# Tuning a nanobody against a DUF4286 protein

The surface this nanobody covered was a patch of alanine-rich helices, short loops and neighboring strand residues on a DUF4286 domain-containing protein from Pseudonocardiaceae. It offered many small side chains, some accessible backbone and a few charges. All structures and binding effects here were computed rather than measured.

Target: MIVYSVRATFDDDSMRDAFLSWLCSGHAAAVVEAGALDAEVLVHEDGSTEARYHFADRAAFDAYLAGPAERLRAETTEKFRLGENVRLTREISEVAYRLDDRR

Starting nanobody: QVQLVESGGGLVQAGGSLRLSCAASGFTISGKGMWWYRQAPGKEREWVAAINGDGSETWYADSVKGRFTISRDNAKNTVYLQMNSLKPEDTAVYYCNVILRRSGRPGENYWGQGTQVTVSA

Predicted structure:
């Protein structure tokens, strides 16, 4: 399982709130439709946000990268002034251990 | 019951063509992204092609661009992979894939049993 994380930092709360609203009202769902199994959106205690997407394996993540990823990143750039009020960092991780207790 | 059934595989000489079909049942493919993967003996499964829910966008692995075409026929609940200019490296079991989602749960992958494609020199 691959975890794709997009962390955002903001100059002010109104920009964070606008970004969260946009992210939760369509953009995260579009990443899921592009091959992610699910999405979580976190608000960290320092005011930064994180979108986490789970992909079943590397092949599913490669499918996302090869096409839909570029369009979805362009959508973000078009909507927000990246590098001014919103700064993004991305991280790719492999799940080493998961315990699911939903029984 | 959700099922995907691939067909159209076989033995073909290099430079030849095959058309694979993936017939879906237990759900409608309309509005859902669909994927083709392949797995050669001793290799990890690799992604080959994808088509989005309304068919407006298609994507291909670099190794098949210009040779393979994914398409869908929502009325027949079927996805296709047209494979042209086949190479021995294309020899693999080909799998159709969909991700289906139930409320409150992560998406689940569904796979067919696969269809064998063998390309001889």
């Amino acid at each position: 399982m691959i975890v794709y994380s997009v962390r955002a930092t903001f100059d002010d709360d109104s920009m964070r709130d606008a970004f969260l609203s946009w992210l939760c009202s369509g953009h995260a769902a579009a990443v899921v439709e592009a091959g992610a199994l699910d999405a979580e959106v976190l608000v960290h205690e320092d005011g930064s946000t994180e979108a986490r997407y789970h992909f079943a394996d590397r092949a599913a993540f490669d499918a996302y990268l090869a096409g839909p990823a570029e369009r979805l990143r362009a959508e973000t750039t078009e909507k927000f002034r990246l590098g001014e009020n919103v700064r993004l960092t991305r991280e790719i991780s492999e799940v080493a251990y998961r315990l699911d207790d939903r029984r | 019951q959700v099922q995907l059934v691939e067909s159209g595989g076989g033995l073909v000489q290099a430079g030849g063509s095959l058309r694979l079909s993936c017939a879906a049942s237990g759900f409608t493919i309309s509005g859902k992204g669909m994927w083709w993967y392949r797995q050669a003996p001793g290799k990890e499964r690799e992604w080959v092609a994808a088509i989005n829910g309304d068919g407006s966008e298609t994507w291909y692995a670099d190794s098949v661009k210009g040779r393979f075409t994914i398409s869908r026929d929502n009325a027949k609940n079927t996805v296709y992979l047209q494979m042209n200019s086949l190479k021995p490296e294309d020899t693999a079991v080909y799998y159709c894939n969909v991700i289906l989602r139930r409320s409150g749960r992560p998406g689940e992958n569904y796979w067919g049993q696969g269809t064998q494609v063998t390309v001889s020199a």

Numbering is sequential along each chain and follows no antibody scheme. Each round changed the best nanobody so far, called the reference, beginning with the starting design.

## Round 1: W59R, I99V, R101Y

In the nanobody's CDR2, W59 lay against target G67 and P68. In CDR3, I99 covered target G35 and L37, while R101 touched target V32 and hydrogen-bonded to the A36 backbone. Predicted affinity fell sharply, and no reliable binding pose emerged. Losing that hydrogen bond and some nonpolar contact may have contributed, but the three effects could not be separated.

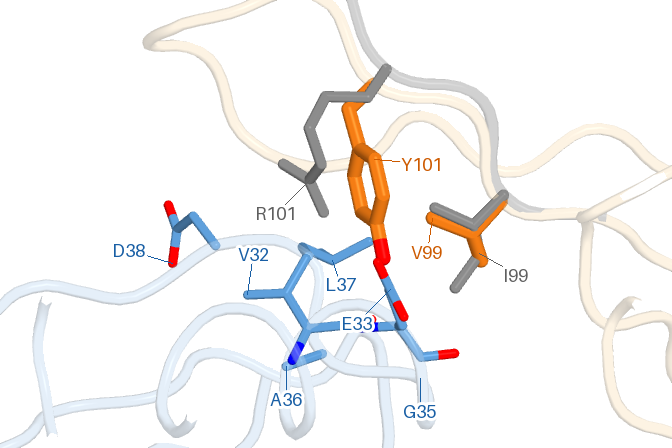
R101Y and I99V near target V32, G35, A36 and L37, with old side chains gray, new ones orange and target residues blue. Each close-up shows one of several predicted models, with close polar atoms joined by dashes; the discussion ignores those that don't recur across predictions.

## Round 2: R101Y, G104N, P106V

R101 bonded to the target backbone, G104 had no lasting contact, and P106 rested on target D38. The combination was computed to be strongly unfavorable. Its contacts were unresolved, though replacing both a flexible glycine and a rigid proline could have reshaped CDR3.

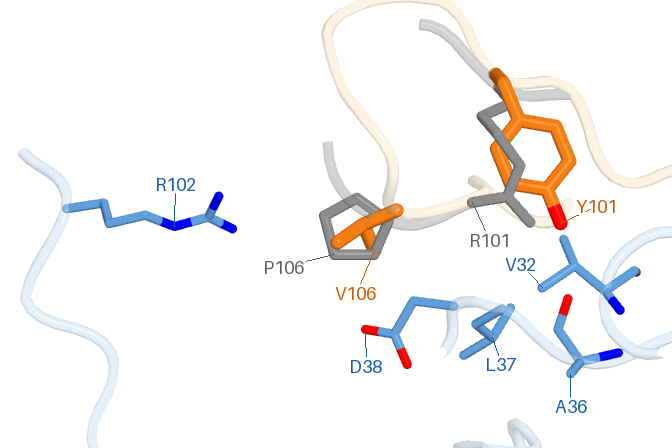
R101Y and P106V beside target V32, A36 and D38.

## Round 3: W59F, I99D, R101F

W59 covered target G67 and P68, I99 met target G35 and L37, and R101 reached target V32 and A36. By the model, this variant was far less likely to bind, and its placement was uncertain. Aspartate may have been costly beside a leucine, and phenylalanine's side chain cannot donate arginine's hydrogen bond.

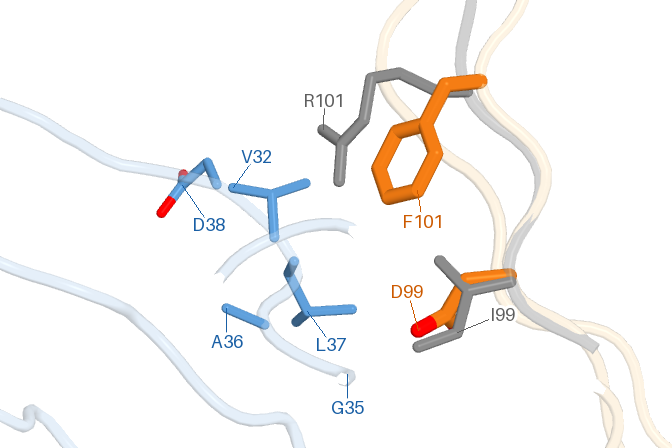
R101F and I99D with target V32, G35, A36 and L37.

## Round 4: E57Q, W59M

Both changes were in CDR2, where E57 formed a salt bridge with target R71 and W59 leaned on target G67 and P68. Predicted affinity decreased steeply, leaving no trustworthy pose. Neutralizing the partner of R71 was one plausible cause.

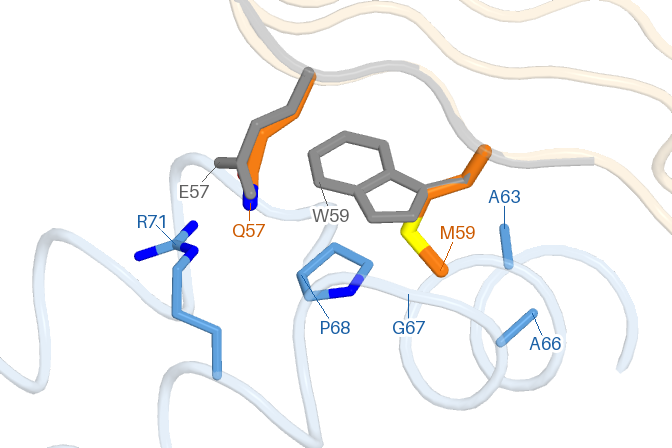
W59M and E57Q near target G67, P68 and R71.

## Round 5: R101G, G107I

R101 hydrogen-bonded to target A36, and G107 made a backbone-to-backbone hydrogen bond with target L37. The pair was computed to be highly unfavorable, with no settled interface. Glycine removed the side chain behind one bond, and isoleucine's bulk may have disturbed the other.

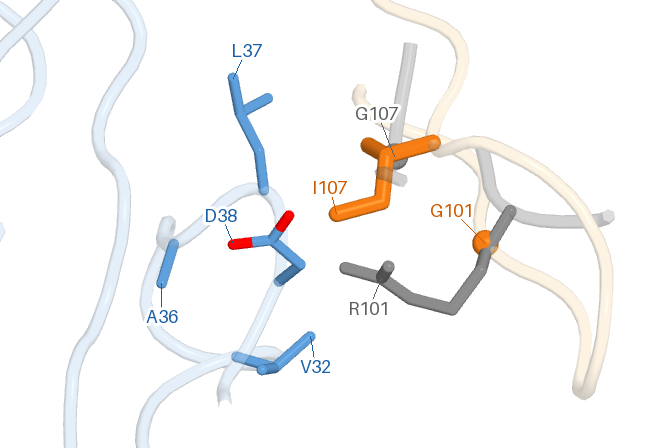
R101G and G107I alongside target V32, A36 and L37.

## Round 6: P106R, N109Q

In CDR3, P106 sat on target D38, while N109 only grazed target L37 and A56. Predicted affinity rose greatly, and this design became the reference.

R106 formed a salt bridge with target D38 and also lay against target M1, L37 and H54. Q109, one methylene longer than asparagine, settled onto target A56. Pairing the aspartate with a long, positive side chain probably outweighed any repulsion from nearby target R98, although neither change was tested alone.

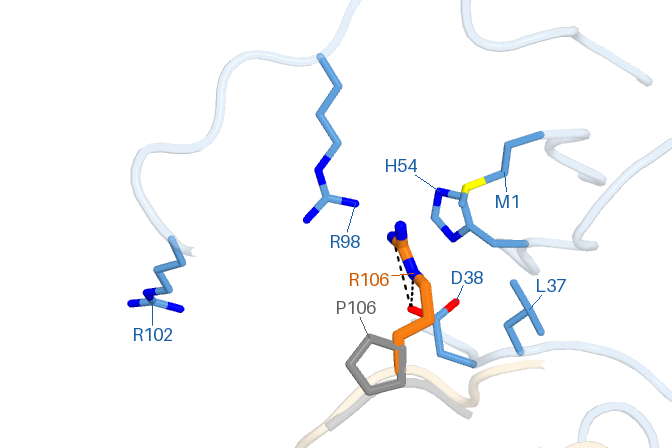
P106R among target M1, L37, D38, H54 and R98.

## Round 7: W59V, I99G

In the new reference, W59 hydrogen-bonded to the backbone of target A63 and covered A66 through P68. I99 still touched target G35 and L37. Predicted affinity fell a long way, and the complex could not be placed reliably. Shrinking both side chains may have left gaps, particularly over target G35, which has no side chain to fill them.

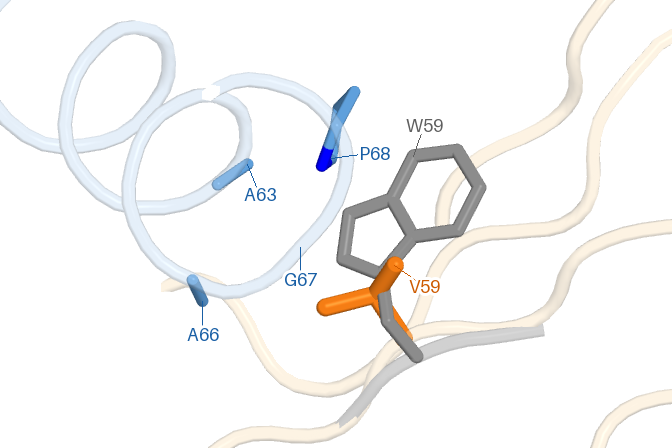
W59V facing target A63, A66, G67 and P68.

## Round 8: E57L, Q109R

E57 paired with target R71, and Q109 rested on target A56. The variant was much less likely to bind, by the model, and gave no dependable contacts. Leucine could not keep the salt bridge, and arginine may have suited the small, nonpolar alanine poorly.

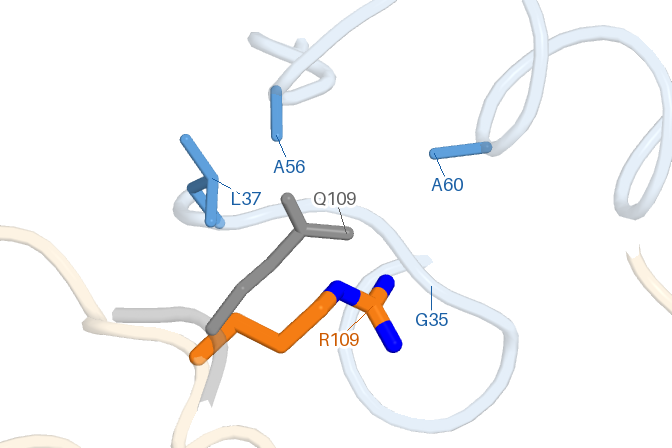
Q109R near target L37, A56 and A60.

## Round 9: E57D, R101T, R106V

E57 and R106 made salt bridges to target R71 and D38, respectively, and R101 bonded to target A36. A large decrease in predicted affinity followed, without a clear pose. Valine removed one charge pair, and the shorter aspartate and threonine may have fallen short of their partners.

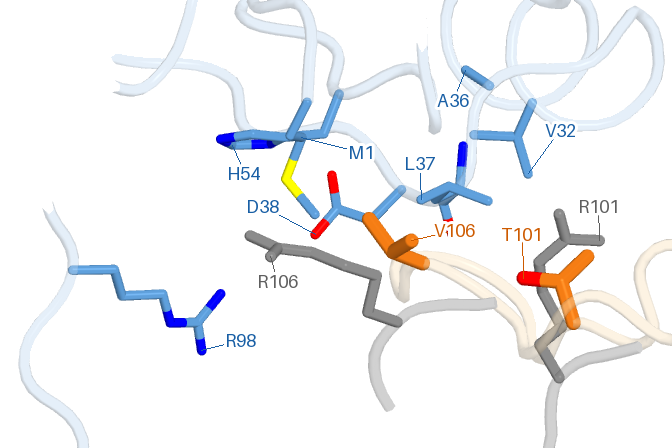
R106V and R101T with target V32, A36, D38 and H54.

## Round 10: R101I, R106M, G107S

These CDR3 residues held target A36, D38 and L37, respectively. Replacing them was computed to be very unfavorable, and the interface was left undefined. Isoleucine and methionine offered nonpolar bulk, which probably could not stand in for the arginines' polar bonds.

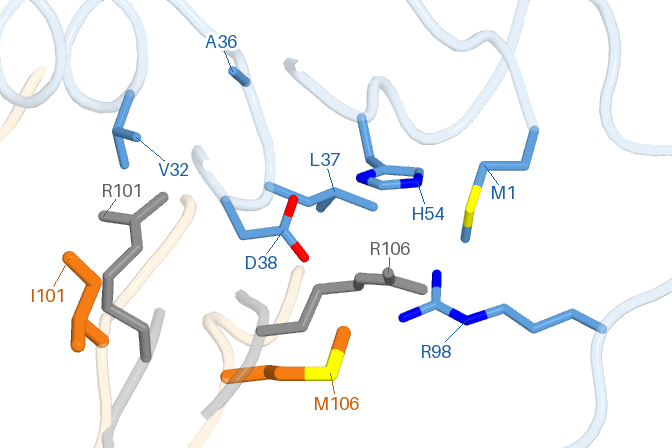
R106M and R101I beside target V32, A36, L37 and D38.

## Round 11: W35F, E57R, I99L

The nanobody's W35, in CDR1, covered target G35, E57 paired with target R71, and I99 touched target G35 and L37. Predicted affinity fell heavily. No convincing pose remained, but putting arginine opposite arginine likely turned attraction into repulsion. The two conservative changes could not be judged separately.

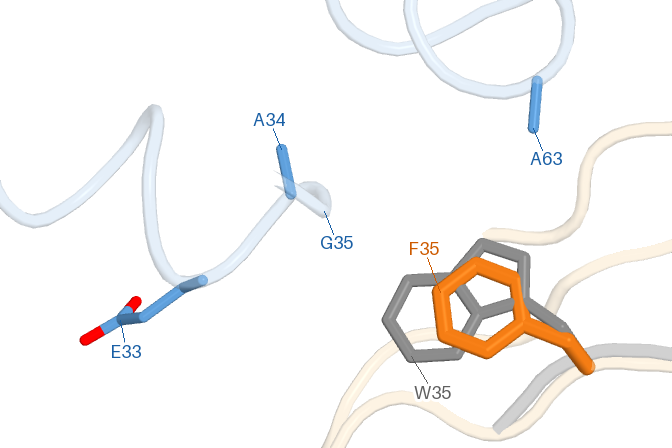
W35F next to target E33, A34, G35 and A63.

## Round 12: R106K, G107E

R106 paired with target D38, and G107 bonded to the backbone of target L37. The model rated this variant far less likely to bind and could not position it with confidence. Lysine kept the charge but lacked arginine's broad, flat tip, while glutamate may have crowded the strand or repelled target D38.

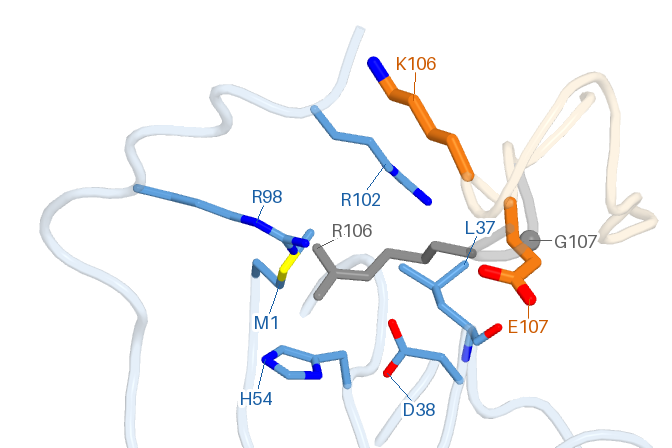
R106K and G107E near target L37, D38 and R98.

## Round 13: E57D, G107W

E57 reached target R71, and G107 lay along the backbone of target L37. Predicted affinity decreased greatly, and new contacts could not be assigned. Tryptophan may have blocked the close approach of the backbones, and the shorter acid may have weakened the salt bridge.

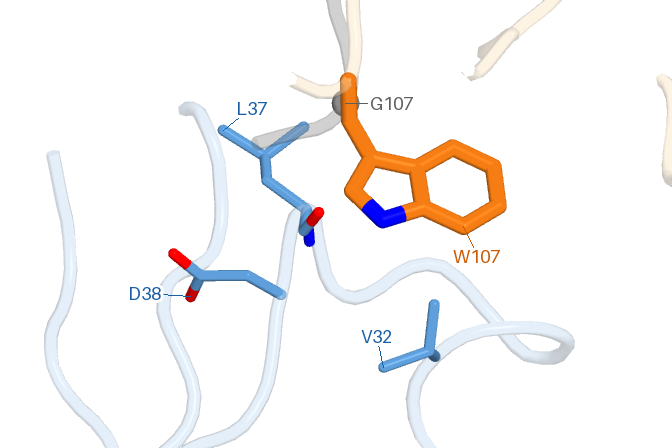
G107W with target V32, L37 and D38.

## Round 14: R101I, Q109L

R101 contacted target V32 and A36, while Q109 touched target A56. These changes were computed to be strongly unfavorable and yielded no reliable complex. Loss of the hydrogen bond to target A36 was again a suspect, since it fitted every replacement of R101.

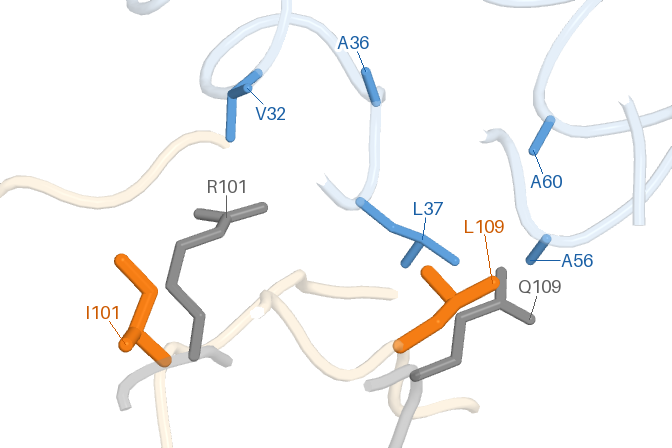
R101I and Q109L near target V32, A36 and A56.

## Round 15: G33F, W59N, L100A

Neither G33 in CDR1 nor L100 in CDR3 touched the target consistently, whereas W59 bonded to target A63 and covered A66 through P68. Predicted affinity increased, and all three changes entered the reference.

F33 lay against target E33, A34 and P68. N59 only brushed target A66 through P68, and A100 made no lasting contact. The new ring plausibly made up for the lost tryptophan contacts, though its effect was not isolated. W59 was evidently dispensable in this setting, so the earlier losses could not simply be blamed on its removal.

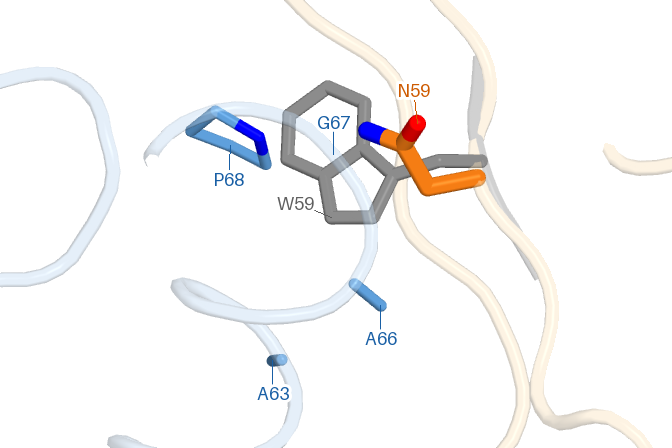
W59N opposite target A63, A66, G67 and P68.

## Round 16: I29L, N59W, R106P

I29 in CDR1 had no stable contact, N59 skimmed target A66 through P68, and R106 touched target L37 and paired with D38. Predicted affinity fell, so the reference stayed.

L29 remained out of contact. W59 covered target G67 and P68 and hydrogen-bonded to the G67 backbone, while P106 merely rested on target D38. The lost salt bridge probably cost more than the restored tryptophan returned.

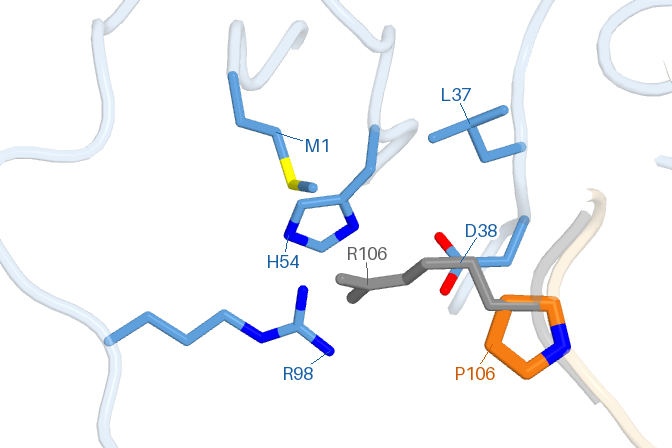
R106P beside target L37, D38, H54 and R98.

## What this target wants from a binder

The best design came from round 15 and carried G33F, W59N, L100A, P106R and N109Q. Its modelled interface was confident, and its predicted affinity was far above that of the start.

Final nanobody: QVQLVESGGGLVQAGGSLRLSCAASGFTISGKFMWWYRQAPGKEREWVAAINGDGSETNYADSVKGRFTISRDNAKNTVYLQMNSLKPEDTAVYYCNVIARRSGRRGEQYWGQGTQVTVSA

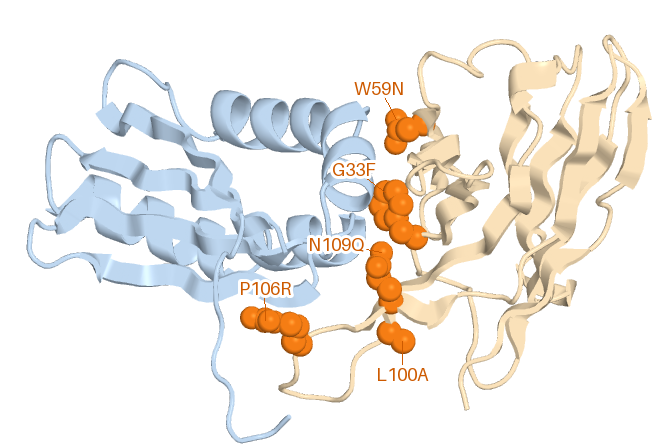
The final complex, with the target pale blue, the nanobody pale orange and side chains that differ from the start as orange spheres.

The predictions favored long, complementary charges: glutamate at 57 for target R71 and arginine at 106 for target D38. They also favored hydrogen bonds to the target backbone, from R101 to A36 and from G107 to L37.

Aromatic side chains covered the target's small residues, with F33 on target A34 and P68, W35 on target A34 and G35, and framework Y37 and W47 on the helix carrying target A59, A63 and A66. I99 fitted over target G35 and L37, and Q109 reached target A56.

The predictions disfavored designs that removed, shortened or reversed those charges, replaced R101 or I99, or put a side chain at 107. Every round combined changes, so these single-position preferences remain inferences.